# Mutating a nanobody against a Clostridium DUF1540 protein

The target is a DUF1540 domain-containing protein from Clostridium: MTKLKCDARSCAYNNDYYCCINSIQVGGKEATHKSSTCCDSFAEKTGTISNSNQTPNPHMEIACEATNCVYNEDYKCDASEVRISGDHAGKPRETECATFHYK

The starting nanobody, numbered sequentially rather than by an antibody scheme: EVQLQASGGGFVQPGGSLRLSCAASGATLIGGKMGWFRQAPGKEREFVSAIFSSIFGIHYYADSVKGRFTISRDNSKNTVYLQMNSLRAEDTATYYCAWTEAGSDLYDPSYWGQGTQVTVSS

A model of the two together, with the target as the first chain:
């Protein structure tokens, strides 16, 4: 289980810098820099998807396609702490995994 | 070339169930999200549900269908299913299977299948 902090406050699942879903997918196949990664689970707040009745979950399962990251173990993140950045993001590509470290 | 074929629509009474299928062909769909949108007459197309091809089966539901619809994936058939239970008249719509590439907005799919009609009427 990984502690997750998320700066993307525009996401429907963000509550006080924590994520309210049990798992996320980090994109970035072939990424060599954190700017080529993203939280592919990001969903901008709209009337269709809301965060009602969900509690923040600071401990996450993180699926990750960024196999060049030192923390990637068979498409799963094994880092103890992950930070997602992307203040004011409107779509997944405008976020990034700030914890990414190239092998 | 990605091709998406939706099936399983039909006529059903309120409270009934239907299972929609979306078979993908033409490319290996690695990454991204496969899901369902719907459009009722006189309304805008709206998001219903989506599922990732990740190891955790991450999925999403619109608030209007939570608890009634279940999305699932059968990797051996490259097919996504939408089990629709407790159907109501407001679920009447053309349902579209769609694929959204990684990094793209969940609400702006890259490829669309042809629609399948679901009609809930007594």
């Amino acid at each position: 289980m990984t502690k997750l902090k998320c700066d993307a406050r525009s996401c429907a699942y963000n509550n006080d810098y924590y994520c309210c879903i049990n798992s996320i997918q980090v994109g970035g196949k072939e990424a060599t820099h954190k700017s080529s990664t993203c939280c592919d689970s990001f969903a901008e707040k709209t009337g269709t998807i809301s965060n009602s009745n969900q509690t923040p979950n600071p401990h996450m399962e993180i699926a990750c396609e960024a196999t060049n990251c030192v923390y990637n173990e068979d498409y799963k993140c094994d880092a103890s702490e992950v930070r997602i950045s992307g203040d004011h993001a409107g779509k997944p590509r405008e976020t990034e995994c700030a914890t990414f470290h190239y092998k | 070339e990605v091709q998406l074929q939706a099936s399983g629509g039909g006529f059903v009474q309120p409270g009934g169930s239907l299972r929609l299928s979306c078979a993908a062909s033409g490319a290996t769909l690695i990454g991204g999200k496969m899901g369902w949108f719907r459009q009722a007459p006189g309304k805008e197309r709206e998001f219903v549900s989506a599922i990732f091809s990740s190891i955790f089966g991450i999925h999403y539901y619109a608030d209007s269908v939570k608890g009634r619809f279940t999305i699932s994936r059968d990797n051996s058939k490259n097919t996504v299913y939408l089990q629709m239970n407790s159907l109501r008249a407001e679920d009447t719509a053309t349902y579209y299977c769609a694929w959204t590439e990684a990094g793209s907005d969940l609400y702006d799919p890259s490829y669309w299948g042809q629609g399948t009609q679901v009609t809930v009427s007594s």

All structures and effects on binding described here are computed predictions, not laboratory measurements.

## 1. Ser54→Gly and Ala102→Asn

The binder's Ser54, in CDR2, hydrogen-bonds to target Gln25, and the backbone of its Ala102, in CDR3, bonds to target Arg93. In which direction do these mutations push predicted binding?

Downward, compared with the starting design. The mutant cannot be placed reliably on the target, so no contacts explain the drop.

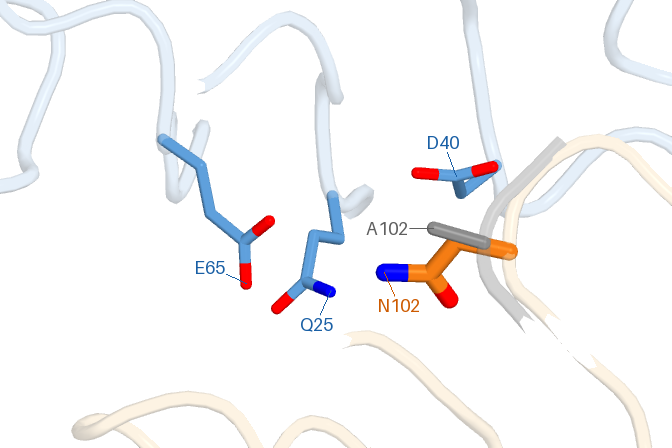
Ala102→Asn near target Gln25, Asp40 and Glu65, with the old side chain gray, the new one orange and target residues blue. In every panel, a dashed line is a polar contact in that particular model; some don't hold up in repeat predictions, and the text doesn't count them.

## 2. Gly31→Arg, Gly32→Tyr and Ser104→Ile

In CDR1, Gly31 grazes target Glu65 and Gly32 has no lasting contact. In CDR3, Ser104 brushes target Pro92. Do these larger side chains improve predicted affinity?

No, it drops, and the binding arrangement becomes uncertain. Replacing neighboring glycines with bulky residues may restrict the shapes CDR1 can take, though Ile104 could also contribute.

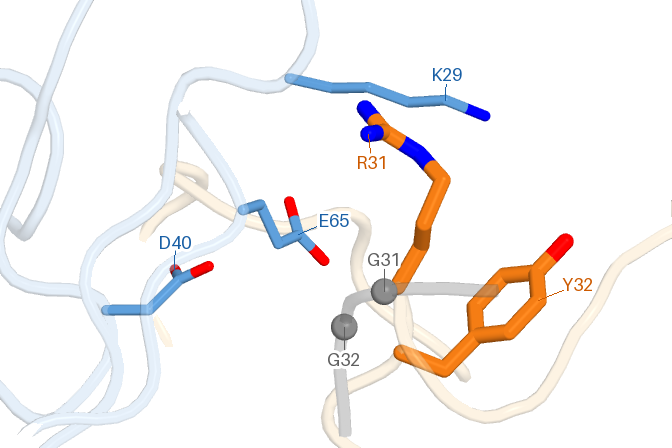
Gly31→Arg and Gly32→Tyr with target Lys29, Asp40 and Glu65.

## 3. Ile58→Val and Ser110→Asp

Ile58, in CDR2, lies against the target strand of Ser23, Ile24 and Gln25. Ser110, in CDR3, makes no consistent contact. What is the expected effect on binding?

Binding is expected to diminish, and no dependable pose emerges. Valine is one carbon smaller than isoleucine and may cover the strand less well, but it is not tested alone.

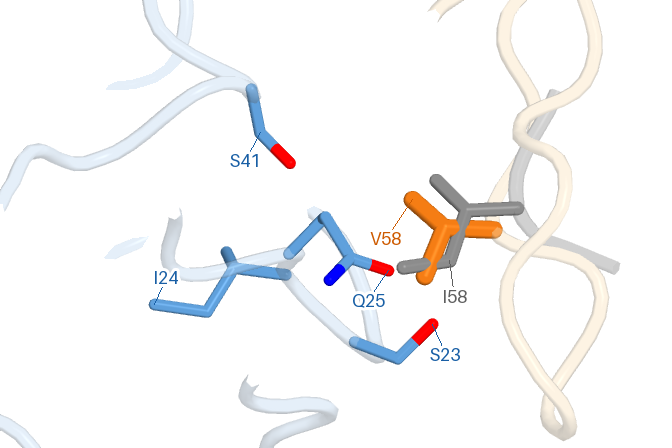
Ile58→Val with target Ser23, Ile24, Gln25 and Ser41.

## 4. Phe56→Leu and Leu106→Phe

Phe56, in CDR2, rests on target Glu61, Ile62, Ala63 and Lys76. Leu106, in CDR3, just reaches target Ile49. Is this mutant predicted to stick better?

Yes, and it becomes the best design so far. Leu56 keeps Ala63 and Lys76, while Phe106 finds no stable partner. The pose shifts: binder Lys33 now packs against target Asp40, and binder Phe52 trades Asp40 for Ser41. Some packing on target Ile24 and Ile49 is lost. The benefit may lie in this reseating, which either mutation could drive.

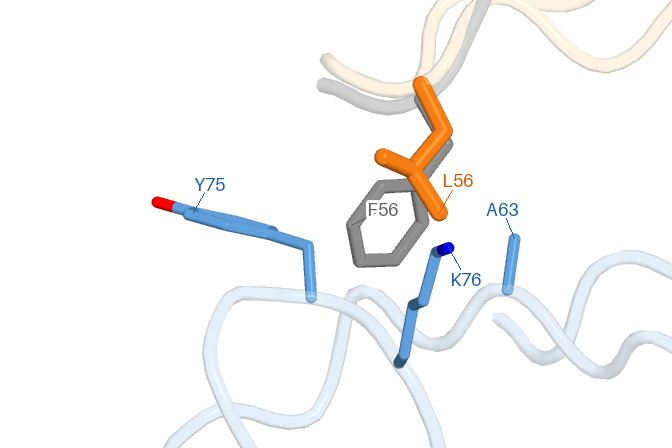
Phe56→Leu with target Ala63, Tyr75 and Lys76, the old binder overlaid on the new pose.

## 5. Ile55→Phe and Ser104→Tyr

Ile55, in CDR2, leans on target Tyr75, and Ser104 skims target Asp40 and Pro92. Can both become aromatic without a predicted loss of binding?

Yes, binding should hold about steady, so the best design so far is unchanged. Phe55 still meets Tyr75, and Tyr104 lies against target Arg93 and hydrogen-bonds to it. There seems to be room for both rings, but new contacts need not bring a net gain.

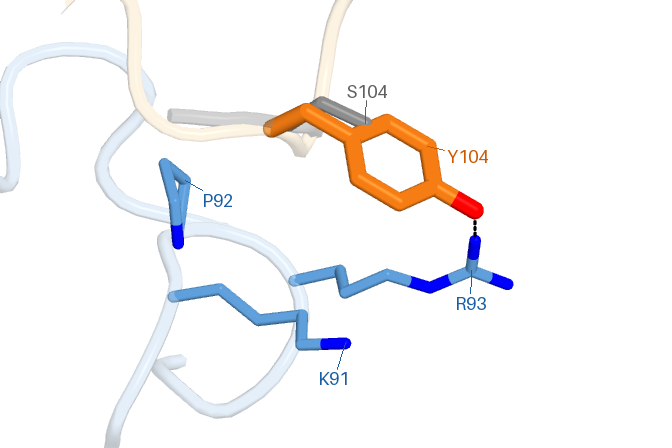
Ser104→Tyr with target Lys91, Pro92 and Arg93.

## 6. Phe52→Tyr and Gly103→Asp

Phe52, in CDR2, covers target Gln25 and Ser41. Gly103, in CDR3, hydrogen-bonds through its backbone to target Asp40 and the backbone of Arg93. Which way does predicted binding move?

Sharply downward, with no trustworthy pose. A side chain at 103 may obstruct the close approach those bonds require, and aspartate also brings negative charge toward Asp40. The added hydroxyl of Tyr52 could be a separate burden.

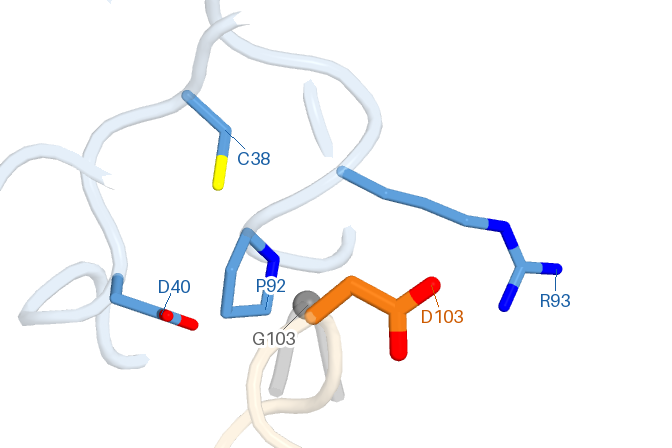
Gly103→Asp with target Cys38, Asp40, Pro92 and Arg93, the mutant overlaid on the earlier pose.

## 7. Ala102→Arg and Tyr107→Ile

Ala102 now only grazes target Asp40. Tyr107, also in CDR3, hydrogen-bonds to target Tyr13 and sits against Ala43 and Ile49. Does modelled affinity improve?

No, it falls, and the mutant's position is unresolved. Arginine could pair with Asp40 but might be crowded or repelled by target Arg93. Isoleucine, meanwhile, has no polar group to offer Tyr13.

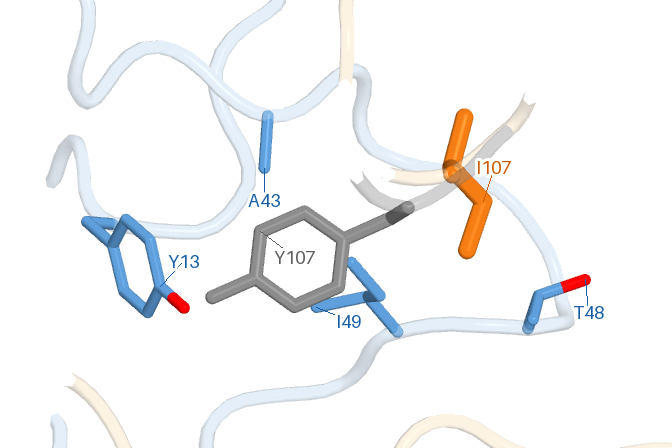
Tyr107→Ile with target Tyr13, Ala43, Thr48 and Ile49.

## 8. Ser54→Gly and Ile55→Val

Ser54 touches target Gln25 and hydrogen-bonds to it through both side chain and backbone. Ile55 rests on target Tyr75. What should trimming both do to binding?

It is expected to enhance binding, and this is now the best design so far. Gly54 retains the backbone bond to Gln25. Val55 keeps Tyr75 and adds a backbone bond to target Glu65. Elsewhere, binder Phe52 regains Asp40, Ile58 packs against Gln25, and Ser104 bonds to target Arg93.

Smaller residues may let CDR2 settle closer. Gly54 also appears in mutant 1, so its effect may depend on the surrounding sequence.

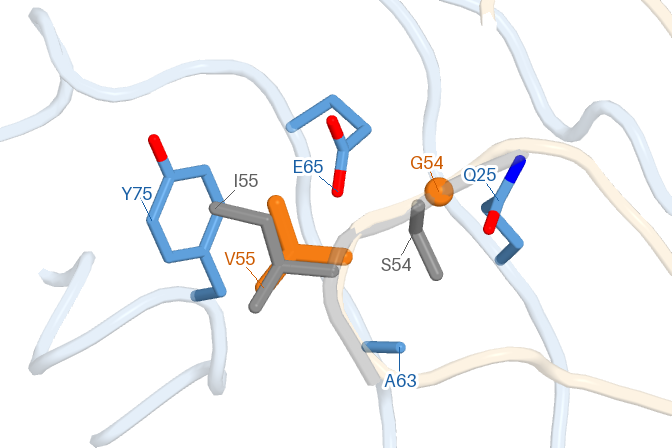
Ser54→Gly and Ile55→Val with target Gln25, Ala63, Glu65 and Tyr75.

## 9. Ile30→Thr, Ala102→Asn and Ser110→Asp

Neither Ile30, in CDR1, nor Ser110 holds a contact with the target, and Ala102 lightly touches target Asp40 and Arg93. Is this more polar binder predicted to stick better?

No, predicted binding is much worse. Thr30 and Asp110 remain uninvolved, Asn102 packs against Asp40, and binder Asp63 gains a bond to target Ser50. However, binder Lys33 loses its packing on Asp40, Phe52 leaves Ser41, and Val55 loses its bond to Glu65. These losses lie away from the mutations, suggesting an indirect effect on loop shape.

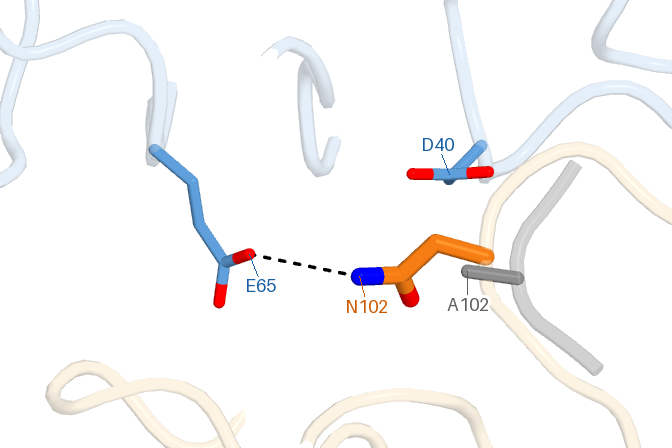
Ala102→Asn with target Asp40 and Glu65.

## 10. Ser104→Arg and Asp105→Met

In CDR3, Ser104 hydrogen-bonds to target Arg93, and Asp105 to the backbone of target Glu44. Can they be replaced without risking binding?

No, binding likely drops a long way, and no convincing complex forms. Since tyrosine is tolerated at 104 in mutant 5, size alone seems an unlikely cause. Arginine may be repelled by Arg93, and methionine cannot reproduce aspartate's hydrogen bond.

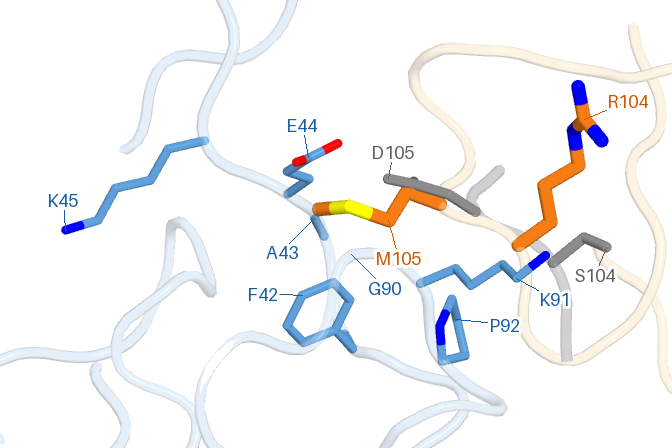
Ser104→Arg and Asp105→Met, overlaid on the earlier pose, with target Phe42 to Lys45 and Gly90 to Pro92.

## 11. Ile30→Thr, Phe52→Gly and Gly103→Thr

Ile30 has no regular target partner. Phe52 spans target Gln25, Asp40 and Ser41, and the Gly103 backbone bonds to target Asp40 and Arg93. In which direction does predicted binding go?

Steeply downward, leaving the pose undetermined. Removing the ring at 52 probably leaves a gap, while threonine may crowd the backbone bonds at 103. The three effects cannot be separated.

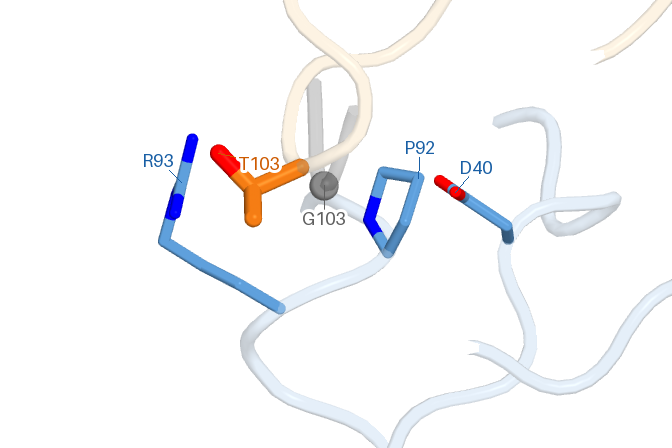
Gly103→Thr with target Asp40, Pro92 and Arg93, the mutant overlaid on the earlier pose.

## 12. Gly54→Val and Gly103→Thr

Both glycines use their backbones, Gly54 bonding to target Gln25 and Gly103 to target Asp40 and Arg93. Do branched side chains here raise predicted affinity?

No, it falls greatly, with no reliable placement. Valine and threonine branch right beside the backbone and disfavor turns that glycine makes easily. Every mutant that replaces Gly103 fares badly, though each also carries other mutations.

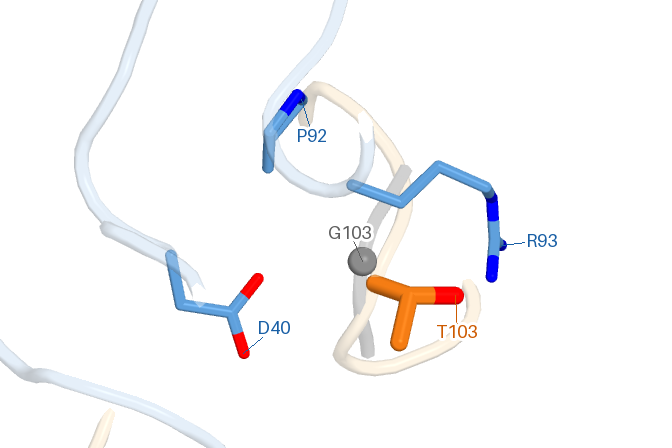
Gly103→Thr beside target Asp40, Pro92 and Arg93, shown on the earlier pose.

## 13. Gly54→Ala and Leu56→Val

Gly54 has its backbone bond to target Gln25, and Leu56 nestles against target Ala63, Tyr75 and Lys76. What effect is expected from these conservative mutations?

Binding is expected to diminish greatly. Ala54 keeps the bond and adds packing on Gln25 and Glu65, and Val56 retains leucine's partners. Binder Ile58 slips from Gln25 to Ser23, and Asp105 loses its bond to target Glu44. These small changes hardly explain so large a drop, though strain in CDR2 is possible.

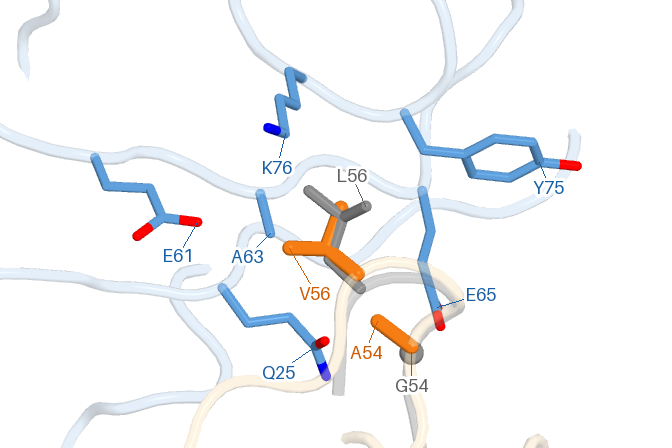
Gly54→Ala and Leu56→Val with target Gln25, Glu61, Ala63, Glu65, Tyr75 and Lys76.

## 14. Gly31→Pro, Ala102→Asn and Ser110→Asp

Gly31 and Ser110 make no lasting contact, and Ala102 brushes target Asp40 and Arg93. Does the binder stick better in the prediction?

Yes, making this the best design so far. The mutated positions touch the target no more than before, but binder Glu101 gains a salt bridge to Arg93, and Asp105 settles against target Ala43.

Mutant 9 shares Asn102 and Asp110, so the contrast comes from CDR1. Pro31 may stiffen that loop helpfully, Ile30 may be needed to support it, or both.

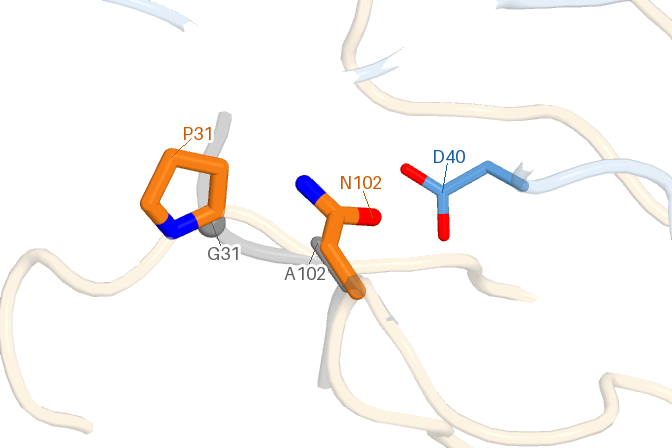
Gly31→Pro and Ala102→Asn with target Asp40.

## 15. Lys33→Phe and Phe52→Leu

Lys33, in CDR1, packs against target Asp40, forms a salt bridge with it and bonds to its backbone. Phe52 covers target Gln25, Asp40 and Ser41. Is predicted binding safe with these mutations?

No, it drops heavily, and the model finds no settled pose. Phenylalanine cannot balance the charge of Asp40, and leucine may not fill the space left by a flat ring.

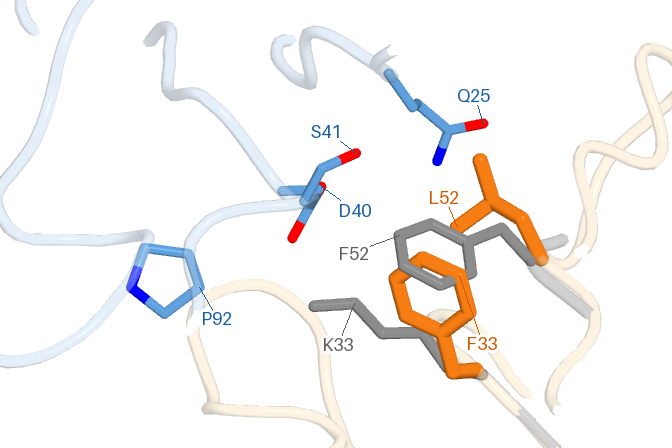
Lys33→Phe and Phe52→Leu, overlaid on the earlier pose, with target Gln25, Asp40, Ser41 and Pro92.

## 16. Lys33→His, Phe52→Asn and Phe106→Trp

Lys33 and Phe52 again flank target Asp40, while Phe106 only skims target Tyr13, Ser41, Phe42 and Ala43. Where do these mutations take predicted binding?

Far downward, without a credible pose. Histidine is shorter than lysine and mostly neutral, so it probably cannot sustain the salt bridge. Asparagine offers less packing surface than phenylalanine. The part played by Trp106 is unknown.

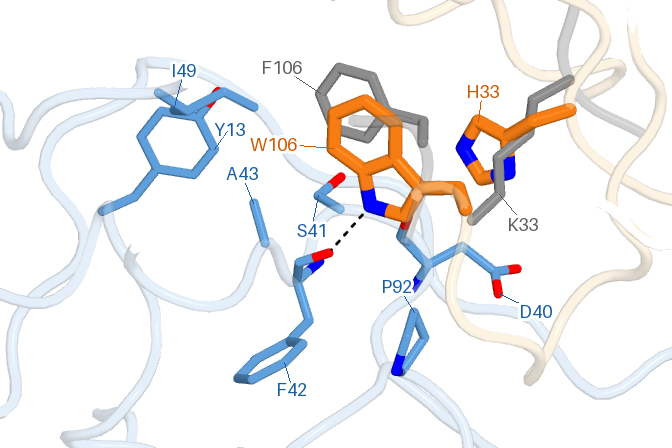
Lys33→His and Phe106→Trp with target Tyr13, Asp40 to Ala43, Ile49 and Pro92.

## 17. Phe106→Tyr and Tyr107→His

Phe106 sits loosely by target Tyr13 and Ser41 to Ala43. Tyr107 hydrogen-bonds to Tyr13 and packs against target Ala43 and Ile49. Does predicted affinity improve?

Yes, and the mutant becomes the best design so far. Tyr106 takes over the bond to Tyr13 and lies against Ser41, while His107 keeps Ile49. Binder Gly54 loses its bond to Gln25. The pair may work together, with a smaller ring at 107 leaving room for the new hydroxyl. Mutant 7, by contrast, removes Tyr107 without supplying another partner for Tyr13.

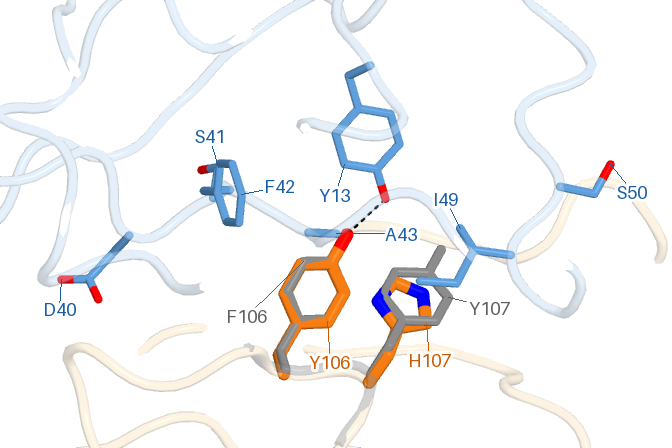
Phe106→Tyr and Tyr107→His with target Tyr13, Asp40 to Ala43, Ile49 and Ser50.

## What this target wants from a binder

The best design overall is mutant 17, predicted to bind far better than the start and with a confidently modelled interface. It carries Gly31→Pro, Ser54→Gly, Ile55→Val, Phe56→Leu, Ala102→Asn, Leu106→Tyr, Tyr107→His and Ser110→Asp.

Its sequence: EVQLQASGGGFVQPGGSLRLSCAASGATLIPGKMGWFRQAPGKEREFVSAIFSGVLGIHYYADSVKGRFTISRDNSKNTVYLQMNSLRAEDTATYYCAWTENGSDYHDPDYWGQGTQVTVSS

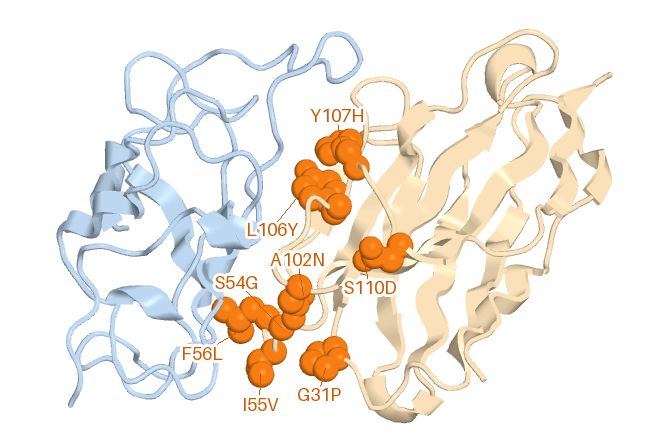
The final complex, with the target pale blue, the binder pale orange and side chains that differ from the start as orange spheres.

Because the mutations come in groups, the preferences at single positions are inferences. Around target Asp40, the predictions favor a positive Lys33, an aromatic Phe52 and a glycine at 103, whose backbone reaches both Asp40 and Arg93. Binder Glu101 supplies the opposite charge to Arg93.

In CDR2, they favor glycine at 54 followed by moderate hydrophobic side chains: Val55 and Leu56 against target Tyr75, Ala63 and Lys76, and Ile58 against target Ile24 and Gln25. In CDR3, they favor Asp105 for the backbone of target Glu44, a hydroxyl-bearing ring at 106 for target Tyr13, and histidine at 107 beside target Ile49. The binder's framework residues Tyr60 and Asp63, never mutated here, hydrogen-bond to target Ser41 and Ser52, respectively.

The predictions argue against replacing Lys33, Phe52 or Gly103, putting alanine or valine at 54, and placing arginine at 102 or 104 near target Arg93. They also favor keeping Ile30 and Pro31, which appear to matter through loop shape rather than direct contact.